The target is an antitoxin from Actinomycetota.

Target sequence: MTTLPLADAKAHLSKLVARVSGQHERVYVTVHGKPSAVLLATEDLESLEETIEILADADAMRRLHASEAELAHGEAESRDELDAAMARRRSQQR

Starting binder: ESKLATYLLVIGVQRADKSNIKDPDKVMDYIYGVLDEVEELIGEEALIPHSESKRFEKVYDEALAN

In silico complex, binder last:
């Protein structure tokens, strides 16, 4: 966990942005010794928001549980089987 | 491990469904891109739950209908 006082973050902001974005590092900014803000890559924030959206989505959670049960019962397809099904579907669109 | 693969597949198919893609070729590229990422993560071929395979077909058919 990287932590910097506000004055240091202000002085080195461009380098911090590059480091945060390029290395997916989180940098905590302190004010009076207390963490008050965080710098993180926009891609990392988007990923967190997507995870929260899924966990909050009751339909998605039900599908996850159903999918796990299907796998446990052998109700699954390989990639090759999916490829064959989609190839059939394309040929039927003539 | 297998839960992670299942989770990533469910997310990927849900995103494809919700993004309302109108180009069936882009639907195919998106879904197979998800499968590629899952297989890279787990180091083996992914098994696709039957219900998610059917949802993929549904998303493809909807794109084709436009």
């Amino acid at each position: 966990m990287t932590t910097l006082p506000l004055a240091d973050a202000k002085a080195h902001l461009s380098k911090l942005v590059a480091r945060v974005s390029g290395q997916h590092e989180r940098v905590y900014v302190t004010v009076h010794g207390k963490p008050s803000a965080v710098l993180l890559a926009t891609e990392d924030l988007e990923s967190l928001e997507e995870t929260i959206e899924i966990l909050a989505d009751a339909d998605a959670m039900r599908r996850l549980h159903a999918s796990e049960a299907e796998l446990a019962h052998g109700e699954a397809e390989s990639r090759d089987e999916l490829d064959a099904a989609m190839a059939r579907r394309r040929s039927q669109q003539r | 491990e297998s839960k992670l693969a299942t989770y990533l597949l469910v997310i990927g198919v849900q995103r494809a469904d919700k993004s309302n893609i109108k180009d069936p070729d882009k639907v195919m590229d998106y879904i197979y891109g998800v499968l590629d990422e899952v297989e890279e993560l787990i180091g083996e071929e992914a098994l696709i739950p039957h219900s998610e395979s059917k949802r993929f077909e549904k998303v493809y058919d909807e794109a084709l209908a436009n």

All structures and binding changes here are computed predictions, not measurements.

Trial 1 is E39Y, in the binder's second helix, where the glutamate forms a salt bridge with target R79. Predicted binding is about the same, so the starting design remains the running best. The tyrosine cannot be placed reliably, which leaves open whether anything compensates for the lost charge pair.

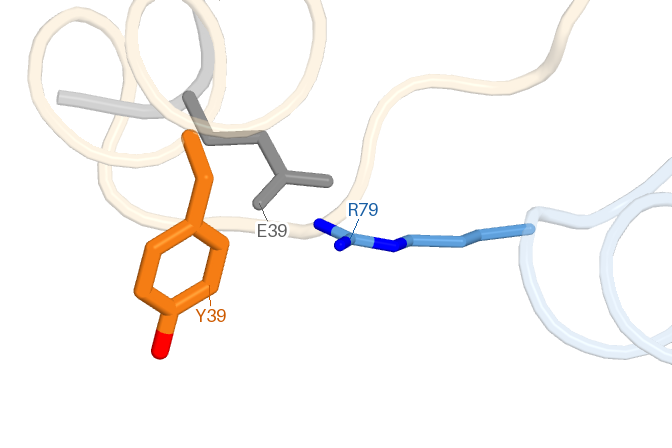
E39Y beside target R79, with the old side chain in gray, the new one in orange and the target in blue. The close-ups each come from a single predicted structure, whose polar contacts are dashed; a bond that most other predictions lack is treated as absent in the text.

Trial 2, L47M, changes a loop leucine that only grazes target L71, A76, E77 and S78. The mutation is predicted to leave binding essentially unchanged and is not kept. Methionine rests against target A76, E77 and S78, and binder E45 gains a hydrogen bond to the target's R79 backbone. Losing the salt bridge between binder D25 and target R90 may offset those gains.

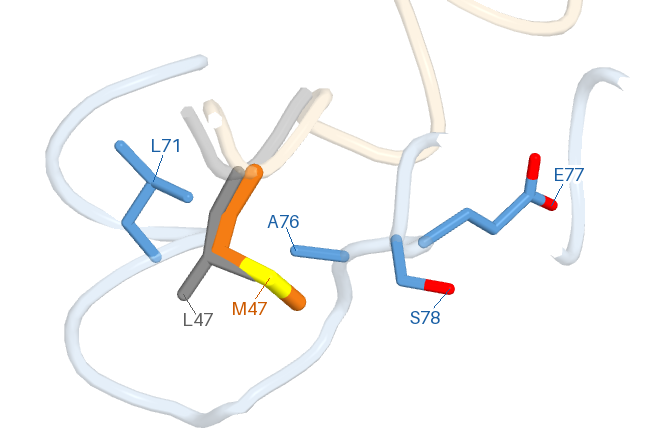
L47M with target L71, A76, E77 and S78.

Trial 3, Y7F, removes the hydroxyl from a first-helix tyrosine that lies against target I54 and L64. Little change in binding is predicted, and tyrosine stays. Phenylalanine retains the contact with target L64 but not I54, suggesting that the hydroxyl contributes little.

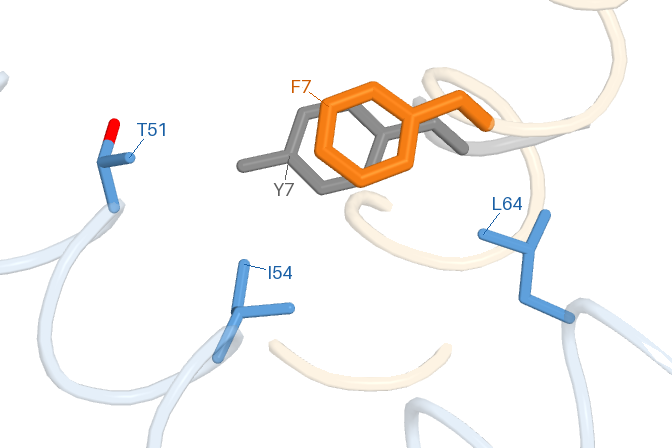
Y7F with target T51, I54 and L64.

Trial 4 is H50K, in the third helix. The histidine makes backbone hydrogen bonds with target E70 and E75 and also hydrogen-bonds to target E77. Predicted binding holds level, so the running best stands. Lysine loses the E77 bond but keeps the backbone bonds and lies along target E75 and A76. The backbone, which both residues share, probably does much of the work.

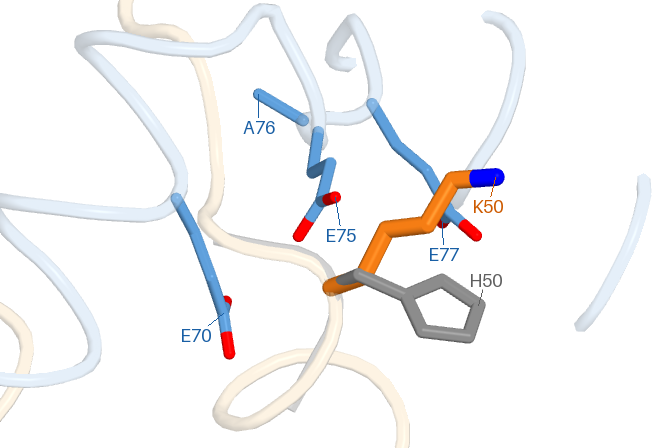
H50K with target E70, E75, A76 and E77.

Trial 5, A46Y, enlarges a loop alanine that skims target E77, S78 and R79. This is predicted to be neutral for binding and is set aside. Tyrosine merely brushes target L71, while binder I48 trades its contact with target S78 for L82. The ring apparently finds little surface to bury against.

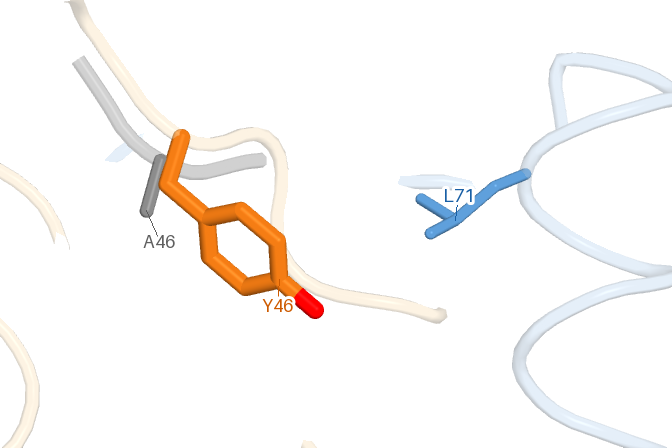
A46Y with target L71.

Trial 6 is L64S, at the binder's own L64, a third-helix residue resting on target Q93. No appreciable binding change is predicted, and leucine is retained. Serine still meets Q93, although binder I48 loses contact with target S78. A large hydrophobic side chain seems unnecessary here in this background.

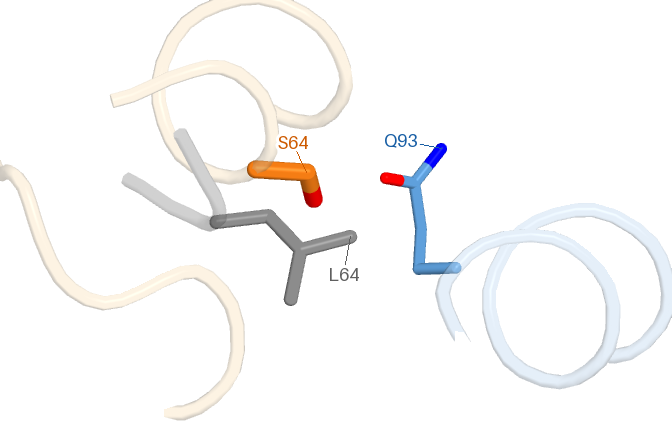
Binder mutation L64S with target Q93.

Trial 7, E57L, replaces a third-helix glutamate that lies against target R89 and forms a salt bridge with it. The mutation is predicted to improve binding and joins the running best. Leucine keeps touching R89 and also reaches target L82 and A85, so nonpolar burial probably outweighs the lost charge pair. Nearby, binder I31 gains contact with target L82, and binder Y32 shifts from target R79 to M86. Among the losses are the bonds from binder Q14 and D25 to target R63 and R90, respectively.

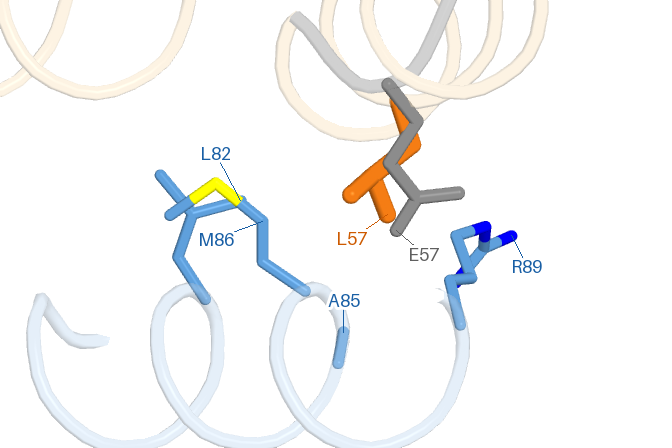
E57L with target L82, A85, M86 and R89.

Trial 8, E1Q, neutralizes the side chain of the binder's first residue, which has no consistent partner on the target. Binding is predicted to improve, so the running best now carries E1Q and E57L. Glutamine only grazes target L71. Binder K3 gains contact with target L64, while binder I11 leaves target I54 and binder R15 loses its salt bridge to target E50. These contacts do not clearly explain the gain, though shedding a negative charge may help against this acidic stretch of the target.

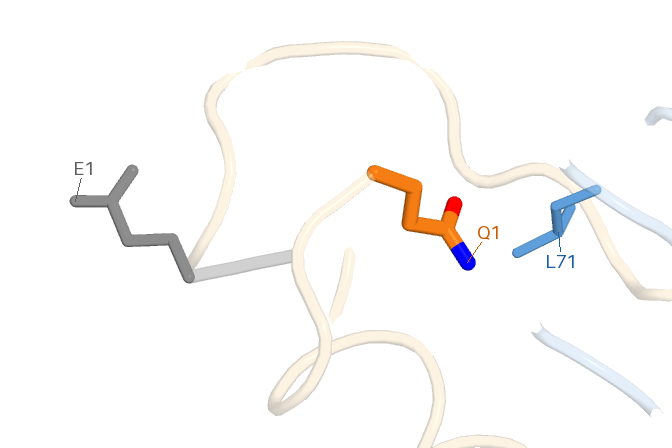
E1Q with target L71, the old binder superimposed on the new pose.

Trial 9 is L64E. In the running best, this binder leucine touches target R89 and Q93 and makes a backbone hydrogen bond with Q93. The mutation is predicted to impair binding severely and is dropped. Glutamate keeps only the packing against Q93, and binder V10, I31 and L35 lose their respective contacts with target A60, L82 and R79. Since serine was tolerated, the charge may be the problem more than the missing leucine. Serine was tried before E57L and E1Q, however, so the comparison is imperfect.

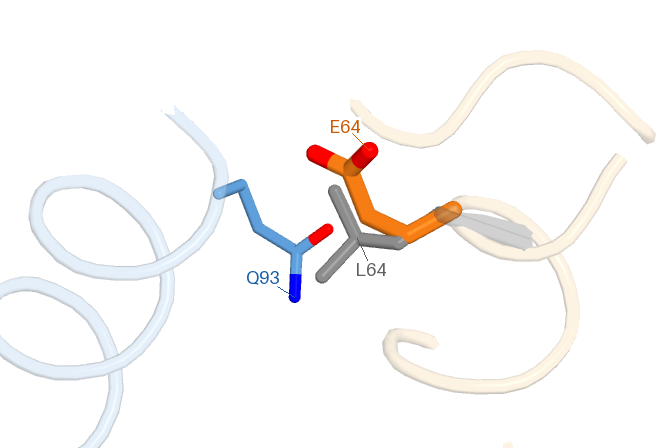
Binder mutation L64E with target Q93, the old binder superimposed on the new pose.

Trial 10, V10T, alters a first-helix valine seated against target A60 and R63. It is predicted to impair binding, so valine stays. Threonine makes only glancing contact with target A60, R63 and S67, and binder K3 loses contact with target L64. Valine and threonine are similar in shape, which suggests that this spot prefers a methyl group to a hydroxyl that is costly to remove from water.

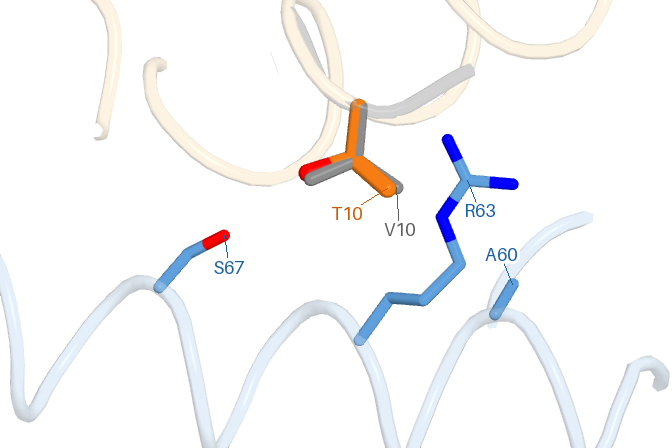
V10T with target A60, R63 and S67, the old binder superimposed on the new pose.

Trial 11 is L35D, at a second-helix leucine that leans on target R79. The prediction is impaired binding, and the mutation is discarded. Aspartate hardly reaches R79, and binder E39 loses its salt bridge to that arginine. A short carboxylate probably cannot replace leucine's packing, and it may crowd the negative charges of binder D36 and E39.

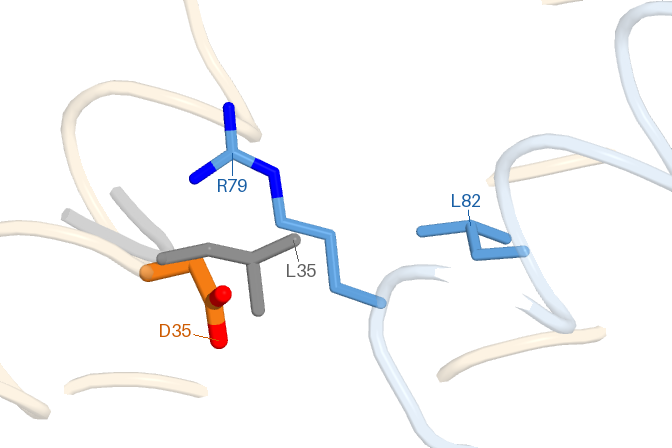
L35D with target R79 and L82.

Trial 12, E52A, trims a third-helix glutamate that forms a salt bridge with target R63. This is predicted to impair binding, leaving the running best as it is. Alanine has no lasting target contact, and some packing elsewhere disappears, including binder F56 against target M86. The glutamate may be useful partly because it offsets binder R55, whose positive charge sits near R63.

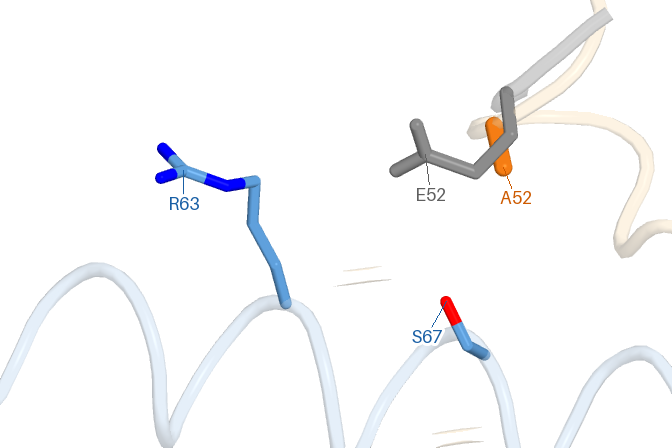
E52A with target R63 and S67.

Trial 13 is I48N, at a loop isoleucine whose backbone hydrogen-bonds to the backbone of target E77. Binding is predicted to be greatly impaired, and isoleucine is kept. The asparagine's position is too uncertain to assign contacts. One possibility is that the branched, hydrophobic side chain holds the loop in place for backbone pairing.

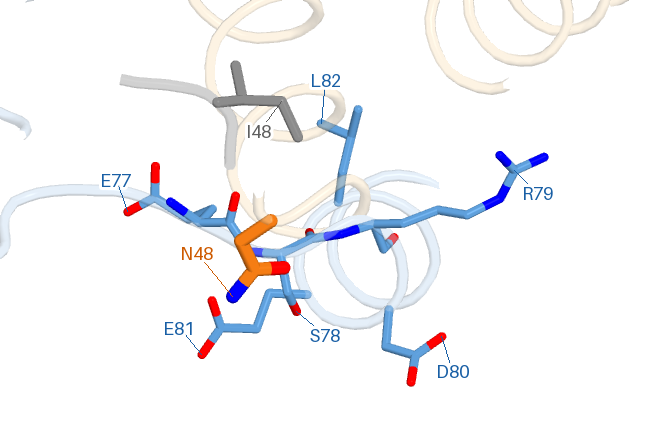
I48N with target E77, S78, R79, D80, E81 and L82, the variant superimposed on the earlier design's pose.

Trial 14, E45N, removes the charge from a loop residue at the fringe of target S78, R79 and D80. Predicted binding scarcely moves, so the mutation is not carried forward. Asparagine finds no stable partner, and any repulsion between the glutamate and D80 seems to cost little.

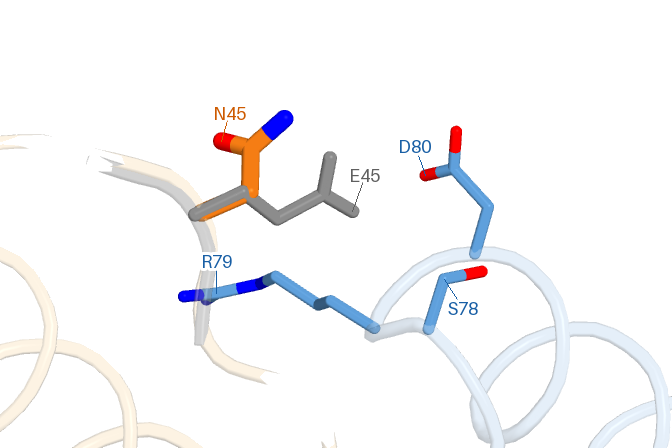
E45N with target S78, R79 and D80.

Trial 15, V13W, puts a bulky ring in place of a first-helix valine that lightly touches target R63. It is predicted to impair binding sharply and is rejected. Tryptophan likewise only brushes R63, while binder K3, V10 and I31 lose their respective contacts with target L64, A60 and L82. The extra bulk may disturb how the binder's helices sit against the target.

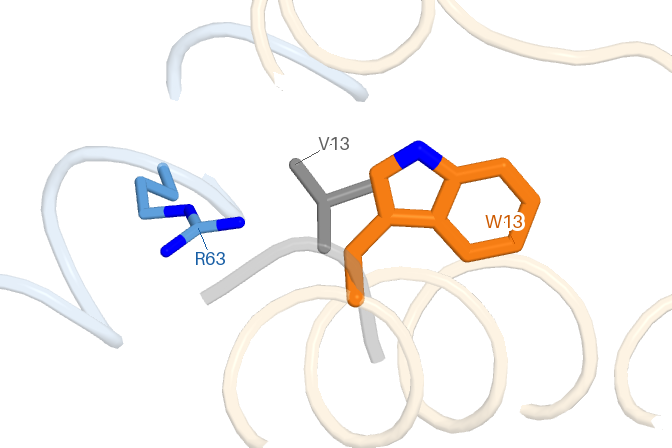
V13W with target R63.

Trial 16 is M28Y, at a second-helix methionine nestled against target M86. The mutation is predicted to impair binding, so methionine remains. Tyrosine keeps that contact and adds a hydrogen bond to target D83, but binder I31 and F56 come away from target L82, and binder L35 from target R79. The rigid ring probably costs more in surrounding packing than its hydrogen bond returns.

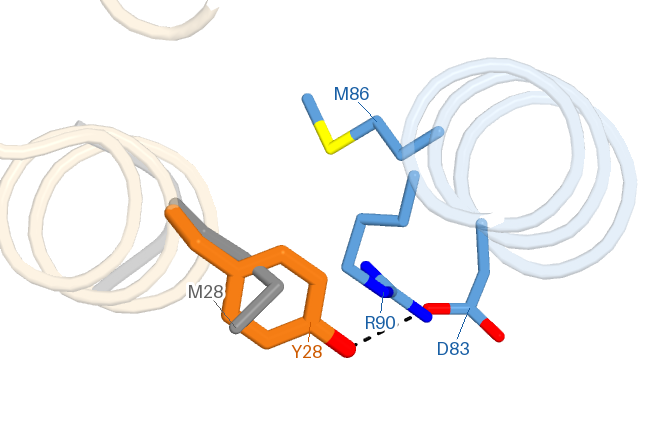
M28Y with target D83, M86 and R90, the old binder superimposed on the new pose.

Trial 17, D17E, lengthens a first-helix aspartate that makes no regular contact with the target. The change is predicted to improve binding and is added to the running best. Glutamate forms a salt bridge with target R63, and binder Q1 now settles against target L71. The extra methylene likely brings the same charge within reach of the arginine.

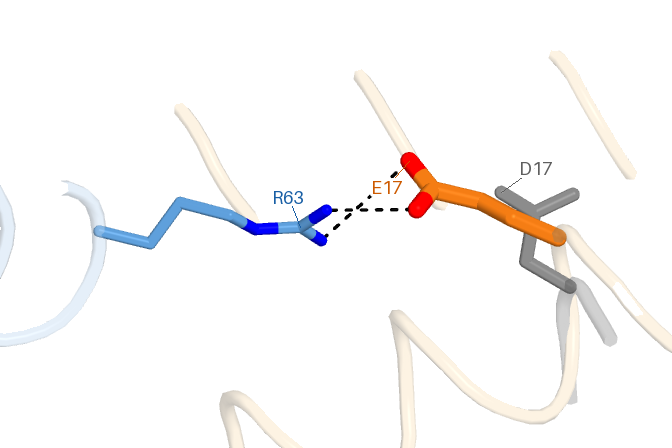
D17E with target R63.

Trial 18 is I48E. The loop isoleucine now touches target L82 as well as pairing with the backbone of target E77. Glutamate is predicted to impair binding heavily and is not adopted. It cannot be positioned with confidence, so no specific contacts explain the result. Together with I48N, it suggests a need for a nonpolar side chain, since repulsion from the target's acidic residues would not account for asparagine.

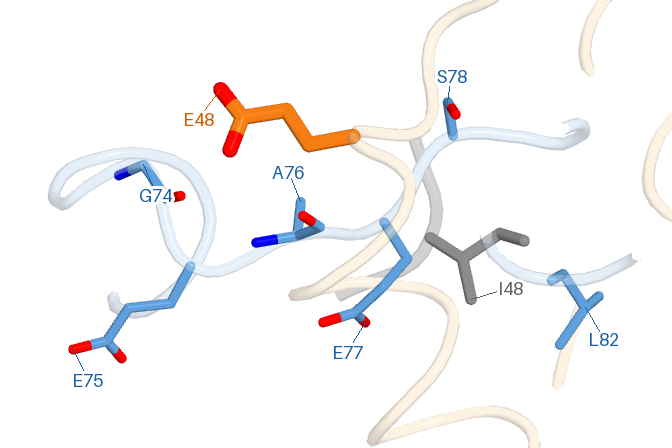
I48E with target G74, E75, A76, E77, S78 and L82, the variant superimposed on the earlier design's pose.

The overall best design carries E1Q, D17E and E57L. It is predicted to bind far better than the start, and its interface is modelled with confidence.

Final binder: QSKLATYLLVIGVQRAEKSNIKDPDKVMDYIYGVLDEVEELIGEEALIPHSESKRFLKVYDEALAN

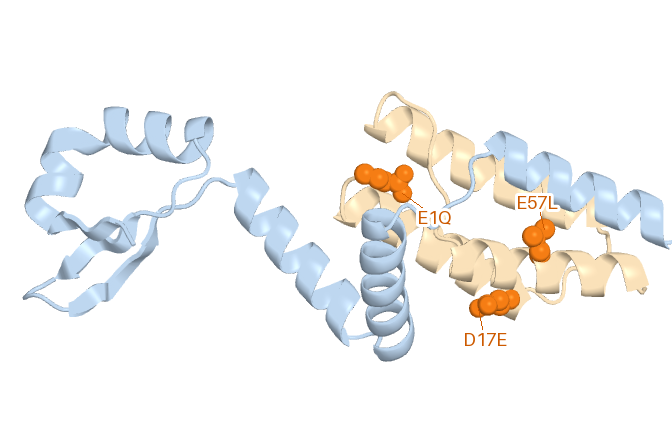
The final complex, with the target in pale blue, the binder in pale orange and the side chains that differ from the start as orange spheres.

For this target, the predictions favor nonpolar cover over target L82, A85 and M86, supplied by binder M28, I31, I48, F56 and L57, with help from Y32 and Y60. They also favor acidic side chains that can reach the target's arginines: binder E17 and E52 pair with target R63. Binder D36 and E39 similarly pair with target R79, although E39 appears replaceable, and binder D61 with target R89. Binder I48, H50 and S51 make backbone hydrogen bonds with target E77, E75 and E70. In the binder's first helix, K3, T6 and Y7 cover target L64, and position 10 does better with nonpolar valine than with threonine.

On the binder, the predictions argue against polar residues at 48, acids at 35 and 64, and large rings at 13 and 28, and they prefer glutamine to glutamate at 1. Positions 7, 45, 46, 47 and 50 tolerate the mutations tried. A new hydrogen bond or a charge near an arginine is not expected to help if it disrupts the packing around target L82 and R79.